# Reading a minibinder's interface with a fungal glutathione peroxidase

The target is a glutathione peroxidase from the rust fungi (Pucciniales), possibly one domain of it.

Target sequence: MTSQAIKNKVEDAISDHAIIVFSKSHCPYCNSTKKTFKEFNQEIHVVELDQCEDGAEQQAYLKTKTGQGTVPNIFIHKTHIGGNSDLQQLKEKGELRNLFR

Starting 88-residue binder: MRRRILRIVSGIRAVMEAPLVNVDSLRRYVEDLKALELDEMQKDMVEDLERFIGDIERSGSRVLNEEQQELAENFVEVWEKAAGALPP

Predicted structure:
């Protein structure tokens, strides 16, 4: 898949979903992130990069886009939130629920 | 491979459940995992575990907080599940 095709695919996914998590199916940090959104009754879109043929390319693009090369890589309303530690910090501050609106 | 991973993971669980977590012991178990012929998924899982060990070290405490305890259990569970999928 071309570099532009990967960029378009990732950008479309971010634009199409209120909450999107780029994930790997065996990552405990990703499991913690999914559990947090479930706790807040939020529907999320998950991209399991380890189950996609182009997963490595998407992850590389996300690193270029955000500076973050790790999963989970979380977007809420197109805004890059960061990883699990960033999400948990927002939860601990009581600021997370305001982002769902 | 299954038995070797399960033995190492059993050791990791014991360290993580101790009243004070010994980071050096965790790093030695990680080296034991790296000595195996890991596939790409397992290599990613080792990197995640190394990240977790580093997070414990940076926290300055060897008593795991609630979030760290939950992550520790998740780490053990994903490794146990991965090992269980391997031939005996």
């Amino acid at each position: 898949m071309t570099s532009q095709a990967i960029k378009n695919k990732v950008e479309d996914a971010i634009s199409d979903h209120a909450i999107i998590v780029f994930s790997k199916s065996h990552c405990p940090y990703c499991n913690s992130t999914k559990k947090t959104f479930k706790e807040f009754n939020q529907e999320i879109h998950v991209v399991e990069l380890d189950q996609c043929e182009d997963g490595a390319e998407q992850q590389a693009y996300l690193k270029t886009k955000t500076g973050q090369g790790t999963v989970p890589n979380i977007f809420i309303h197109k805004t890059h939130i960061g990883g699990n530690s960033d999400l948990q910090q927002l939860k601990e501050k009581g600021e997370l629920r305001n982002l769902f609106r | 491979m299954r038995r070797r991973i399960l033995r190492i993971v059993s050791g990791i669980r014991a360290v993580m459940e101790a009243p004070l977590v010994n980071v050096d012991s965790l790093r030695r178990y990680v080296e034991d995992l790296k000595a195996l012929e890991l596939d790409e998924m397992q290599k990613d899982m080792v990197e995640d575990l190394e990240r977790f060990i580093g997070d414990i070290e940076r926290s300055g405490s060897r008593v795991l907080n609630e979030e760290q305890q939950e992550l520790a259990e998740n780490f053990v569970e994903v490794w146990e599940k991965a090992a269980g999928a391997l031939p005996p």

The binder docks through two helices. Helix 3 meets the target's Lys24, His26, Tyr29 and Val71, while helix 4 lies against its Pro28, Tyr29, Lys35 and Gln88.

All structures and binding changes here come from computational scoring of predicted interfaces, not from measurement. Substitutions are always in the binder, and each design is built on and compared with the reference, the best design so far.

## Arginine 51 to glycine, asparagine 74 to alanine

Arg51 lies against target Tyr29 and hydrogen-bonds to the backbone of target Val71, while Asn74 rests on target Pro28. What happens when both shrink?

The pair is predicted to be damaging. Ala74 still meets Pro28, but Gly51 only grazes Tyr29 and loses the hydrogen bond, which may explain the decline.

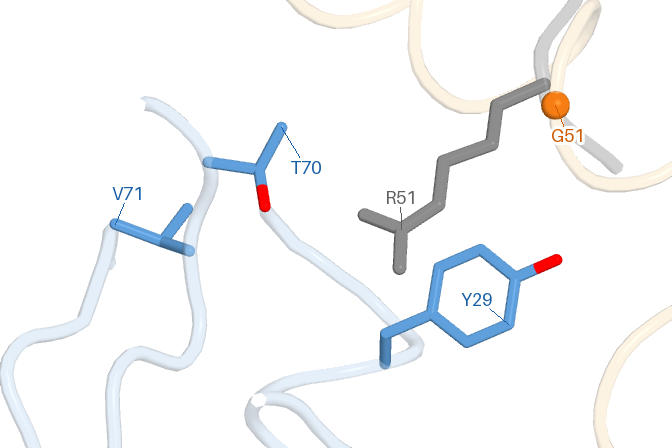
Arginine 51 to glycine near target Tyr29, Thr70 and Val71, with the old side chain gray, the new residue orange and the target blue. Only one of the repeated predictions is pictured each time, with dashes for its possible hydrogen bonds; the description keeps to bonds found in a majority of the models.

## Phenylalanine 52 to arginine, aspartate 55 to asparagine

Both residues hydrogen-bond to target Tyr29, Phe52 through its backbone while also pressing against it. How does a more positively charged pair fare?

This is predicted to be severely damaging, and no reliable docking emerges. A charge beside the ring or a weakened hydrogen bond could be responsible.

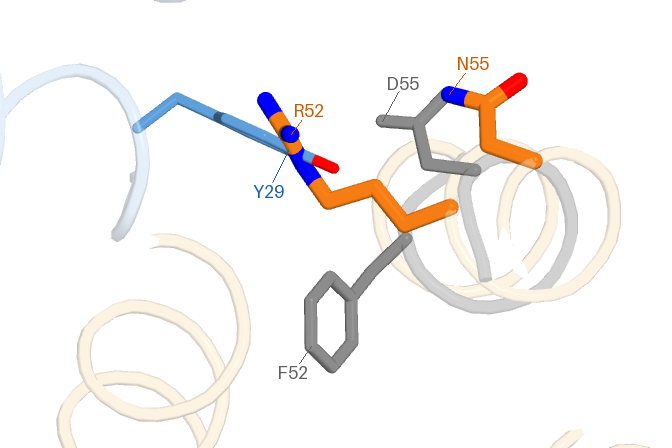
Phenylalanine 52 to arginine and aspartate 55 to asparagine, overlaid on the reference pose by target Tyr29.

## Methionine 41 to asparagine, methionine 45 to arginine

The two methionines cushion target His26. Can polar side chains do that job?

The prediction is heavy damage, with the binder's placement uncertain. The histidine ring may prefer flexible, nonpolar neighbours.

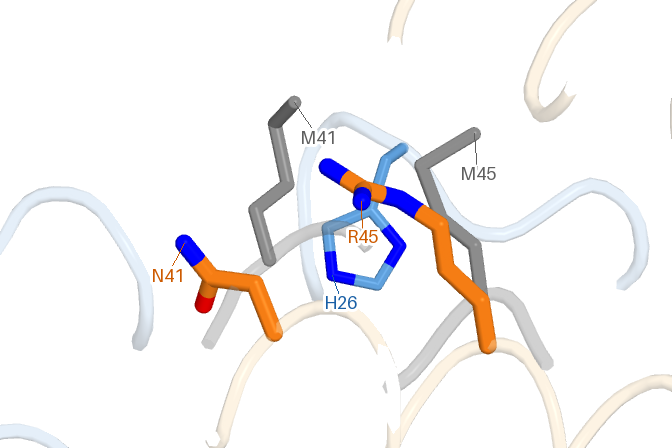
Methionine 41 to asparagine and methionine 45 to arginine beside target His26.

## Arginine 51 to lysine, phenylalanine 75 to leucine

Arg51 reaches target Tyr29 and Val71, and Phe75 covers target Pro28 and Tyr29. Is it enough to keep one positive and the other hydrophobic?

These substitutions are predicted to be very damaging, leaving no trustworthy pose. Lysine lacks arginine's flat, hydrogen-bonding tip and leucine has a different shape from phenylalanine, so either may fit poorly.

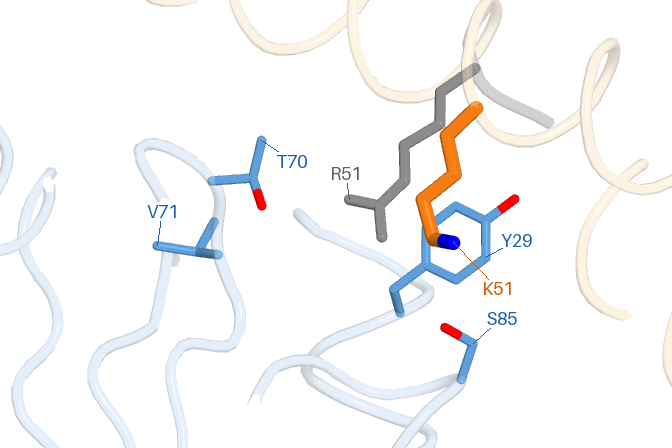
Arginine 51 to lysine near target Tyr29, Thr70, Val71 and Ser85.

## Glutamate 67 to tyrosine, valine 78 to threonine

Glu67 touches target Gln88, near the like-charged target Glu92, and Val78 sits on target Pro28. What do two hydroxyl-bearing replacements bring?

The design is predicted to suffer plain damage. Tyr67 keeps Gln88 and hydrogen-bonds to target Asn84, while Thr78 meets target His26 instead of Pro28. Losing nonpolar cover on the proline may outweigh the new bond.

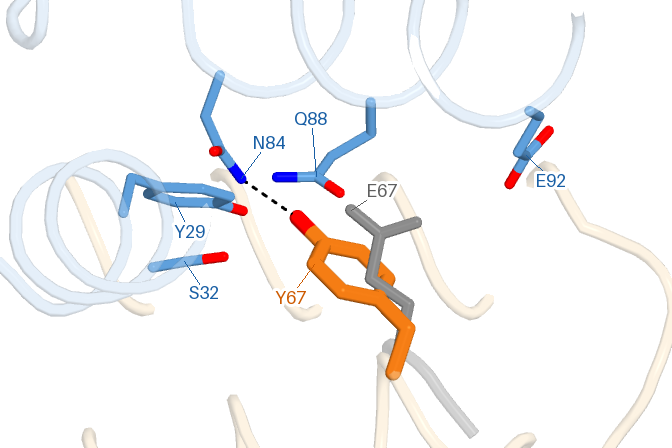
Glutamate 67 to tyrosine among target Asn84, Gln88 and Glu92.

## Aspartate 44 to phenylalanine, phenylalanine 75 to tryptophan

Asp44 forms a salt bridge with target Lys24, and Phe75 contacts target Pro28 and Tyr29. How does extra aromatic bulk sit here?

It is predicted to be highly damaging, with no dependable bound arrangement. Phenylalanine cannot form the salt bridge, and tryptophan may crowd its neighbours.

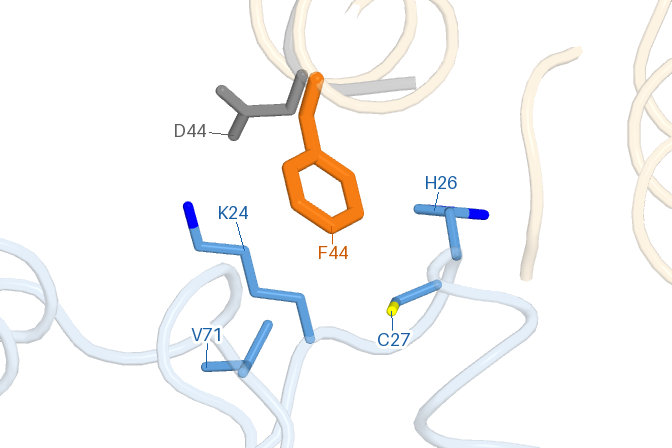
Aspartate 44 to phenylalanine, overlaid on the reference pose near target Lys24, His26, Cys27 and Val71.

## Methionine 41 to alanine, glutamate 67 to glutamine

Met41 leans on target His26, and Glu67 on target Gln88, close to Glu92. What comes of trimming one and neutralising the other?

The combination is predicted to be damaging. Gln67 keeps its contact without the charge repulsion, but Ala41 scarcely reaches His26, the likelier cost.

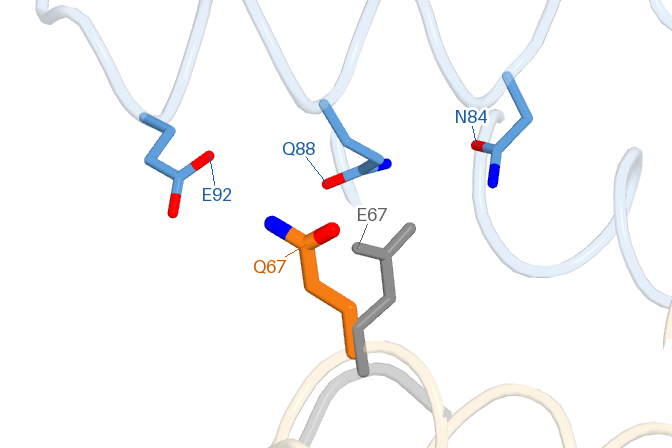
Glutamate 67 to glutamine near target Asn84, Gln88 and Glu92.

## Phenylalanine 75 to leucine, valine 78 to glutamine

Both original residues rest on target Pro28, and Phe75 also on Tyr29. How does the patch respond?

Severe damage is predicted, and the docking becomes unreliable. Proline's nonpolar ring may be a poor partner for glutamine, though Leu75 could also contribute.

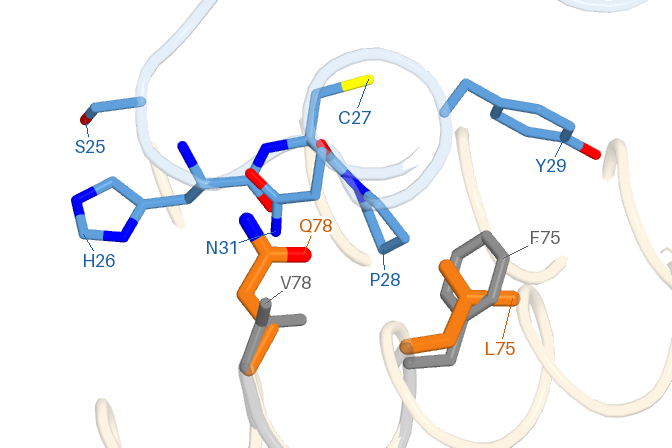
Phenylalanine 75 to leucine and valine 78 to glutamine, overlaid on the reference pose near target His26, Pro28 and Tyr29.

## Methionine 45 to phenylalanine, aspartate 55 to tryptophan

Met45 contacts target His26, and Asp55 hydrogen-bonds to target Tyr29. Could rings pair with these rings?

The change is predicted to be strongly damaging, without a credible pose. Tryptophan cannot accept a hydrogen bond as aspartate does, and phenylalanine may be too rigid.

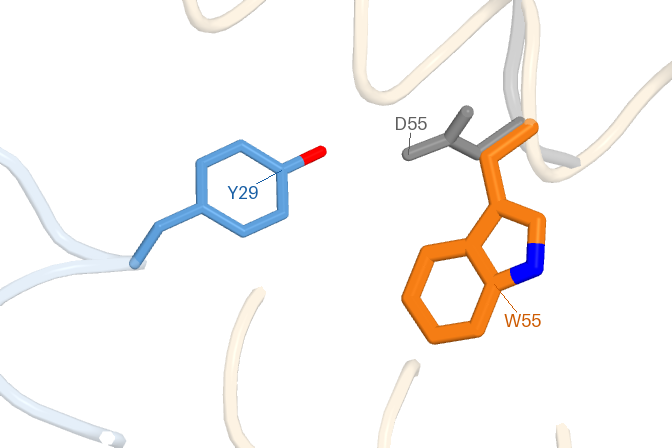
Aspartate 55 to tryptophan, overlaid on the reference pose by target Tyr29.

## Aspartate 48 to threonine, phenylalanine 52 to methionine

Asp48 only brushes target Cys27, Pro28 and Tyr29, while Phe52 lies against Tyr29. How much do their identities matter?

Replacing both is predicted to be very damaging, and no clear binding position remains. The contacts do not explain so large an effect.

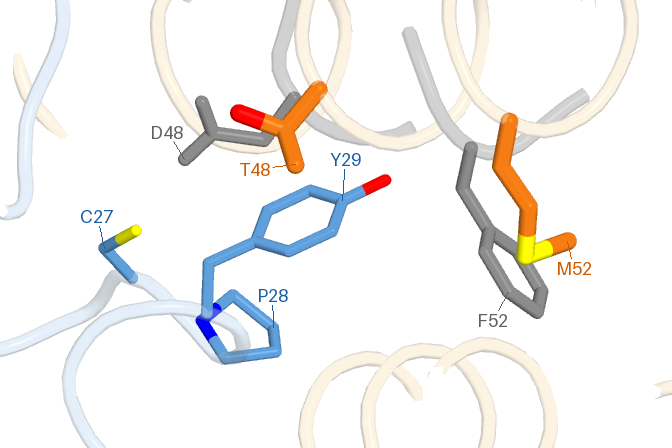
Aspartate 48 to threonine and phenylalanine 52 to methionine, overlaid on the reference pose near target Cys27, Pro28 and Tyr29.

## Glutamate 66 to proline, asparagine 74 to serine

Glu66, in helix 4, has no lasting target contact, and Asn74 touches target Pro28. What follows from a proline and a smaller polar residue?

The pair is predicted to be advantageous and becomes the reference. Ser74 keeps Pro28, Pro66 makes no steady contact, and binder Glu67 slips back from target Gln88. The contacts show no obvious gain, though proline may stiffen the backbone or serine may fit more easily.

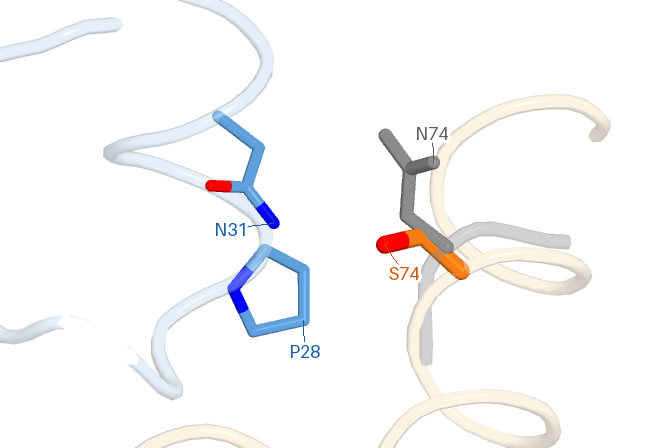
Asparagine 74 to serine beside target Pro28 and Asn31.

## Aspartate 39 to serine, glutamate 67 to leucine

Asp39 sits in a loop without a steady target contact, and Glu67 now only skims target Gln88. What does removing both charges do?

This design is predicted to be advantageous, so it takes over as the reference. Ser39 stays off the target, while Leu67 settles against Gln88. Restoring that contact without an acid near target Glu92 plausibly helps, though Ser39 may share the credit.

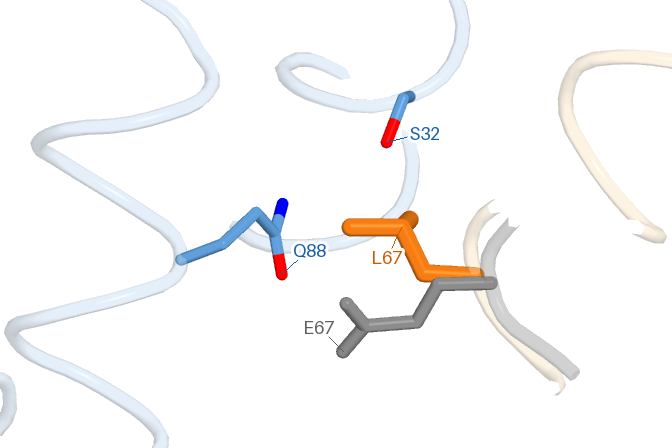
Glutamate 67 to leucine near target Ser32 and Gln88.

## Aspartate 44 to phenylalanine, glutamate 70 to isoleucine

Asp44 pairs with target Lys24 and touches His26, while Glu70 pairs with target Lys35. Can hydrophobic residues stand in for salt bridges?

They are predicted to be severely damaging. Phe44 finds no steady partner, and Ile70 just grazes target Ser32 and Lys91. The binder shifts: its Ser74 reaches target Asn31 and Ser32 and its Glu77 pairs with Lys35, but Arg51 loses target Tyr29 and Val71, and Phe52 loses its hydrogen bond. The original salt bridges probably help position the helices.

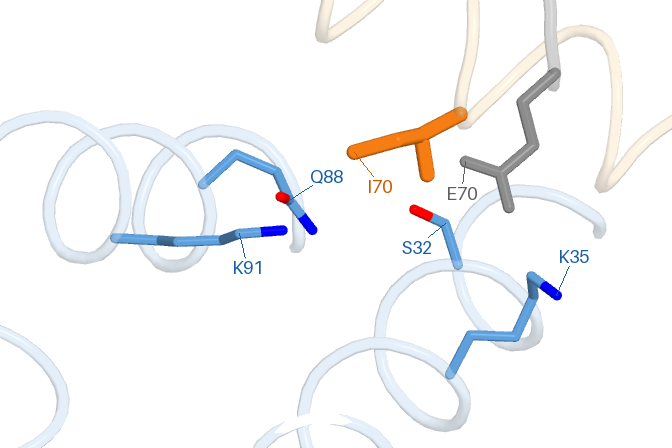
Glutamate 70 to isoleucine among target Ser32, Lys35, Gln88 and Lys91.

## Methionine 16 to phenylalanine, alanine 85 to lysine

Neither Met16 in helix 1 nor Ala85 in helix 4 holds a target contact. Does changing them register?

Both together are predicted to be tolerated, with essentially no change, and the reference stays. The new side chains also stay off the target, which probably explains it.

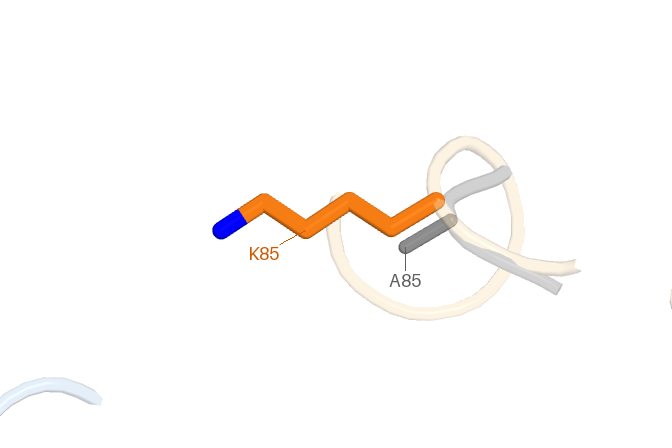
Alanine 85 to lysine, with no target residue near enough to draw.

## Phenylalanine 52 to leucine, phenylalanine 75 to serine

Both rings lie on target Tyr29, and Phe75 also on Pro28. What happens without them?

The exchange is predicted to be tolerated, about level with the reference, which is kept. Leu52 retains the backbone hydrogen bond, and Ser75 hardly reaches Pro28. Binder Asp48 moves onto Pro28, Val78 trades Pro28 for target His26, and Glu70 swaps its salt bridge for a hydrogen bond to target Ser32. This rearrangement may compensate, so the earlier losses cannot simply be blamed on missing phenylalanines.

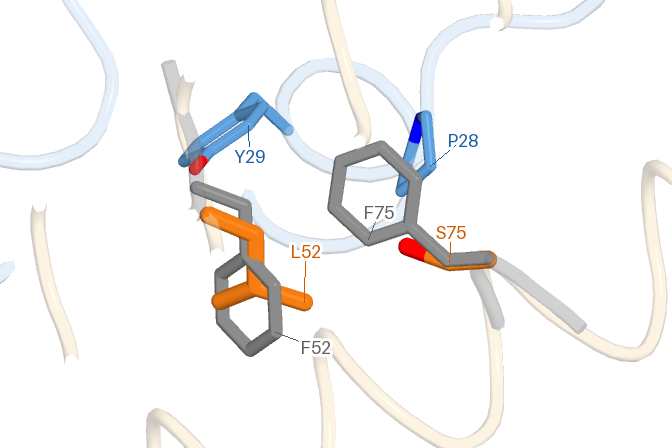
Phenylalanine 52 to leucine and phenylalanine 75 to serine beside target Pro28 and Tyr29.

## Glutamate 70 to arginine, leucine 71 to lysine

Glu70 pairs with target Lys35, and Leu71 covers target Pro28 and Tyr29. How are two positive charges received?

Heavy damage is predicted, with no convincing pose. Arg70 probably repels Lys35, and Lys71 may bury a charge against the rings.

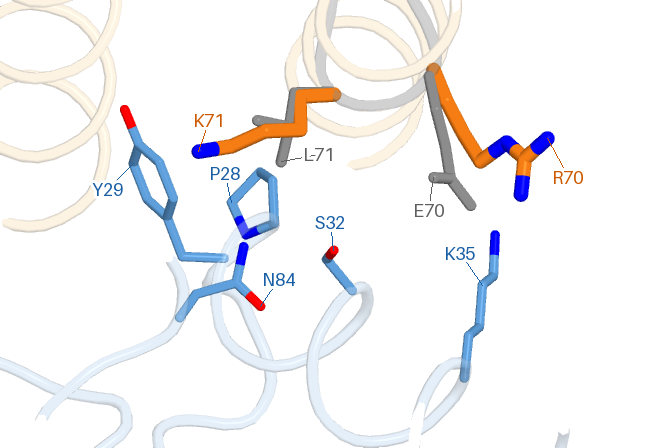
Glutamate 70 to arginine and leucine 71 to lysine, overlaid on the reference pose near target Pro28, Tyr29 and Lys35.

## What the target wants

The best design carries aspartate 39 to serine, glutamate 66 to proline, glutamate 67 to leucine and asparagine 74 to serine. Its interface is confidently modelled, and it is predicted to be strongly advantageous over the start.

Final sequence: MRRRILRIVSGIRAVMEAPLVNVDSLRRYVEDLKALELSEMQKDMVEDLERFIGDIERSGSRVLNPLQQELAESFVEVWEKAAGALPP

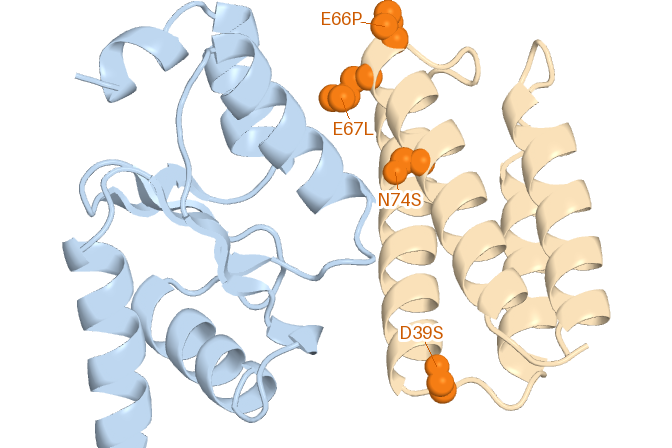
The final complex, with the target pale blue, the binder pale orange and the changed side chains as orange spheres.

The predictions favor nonpolar cover for the target's exposed rings: binder Met41 and Met45 on His26, and Leu71 and Val78 on Pro28. They also favor Arg51 reaching target Tyr29 and Val71, Asp55 bonding to Tyr29, and acids at binder positions 44 and 70 facing target Lys24 and Lys35. Phenylalanines suit positions 52 and 75, although leucine and serine together are tolerated there. At the edge, the best design puts leucine at 67 against target Gln88 and a small serine at 74 against Pro28.

The predictions disfavor removing the salt-bridging acids together, placing positive charges at 45, 52, 70 or 71, and adding aromatic bulk at 44, 45, 55 or 75. Because every substitution came with a partner, these preferences remain inferences about individual positions.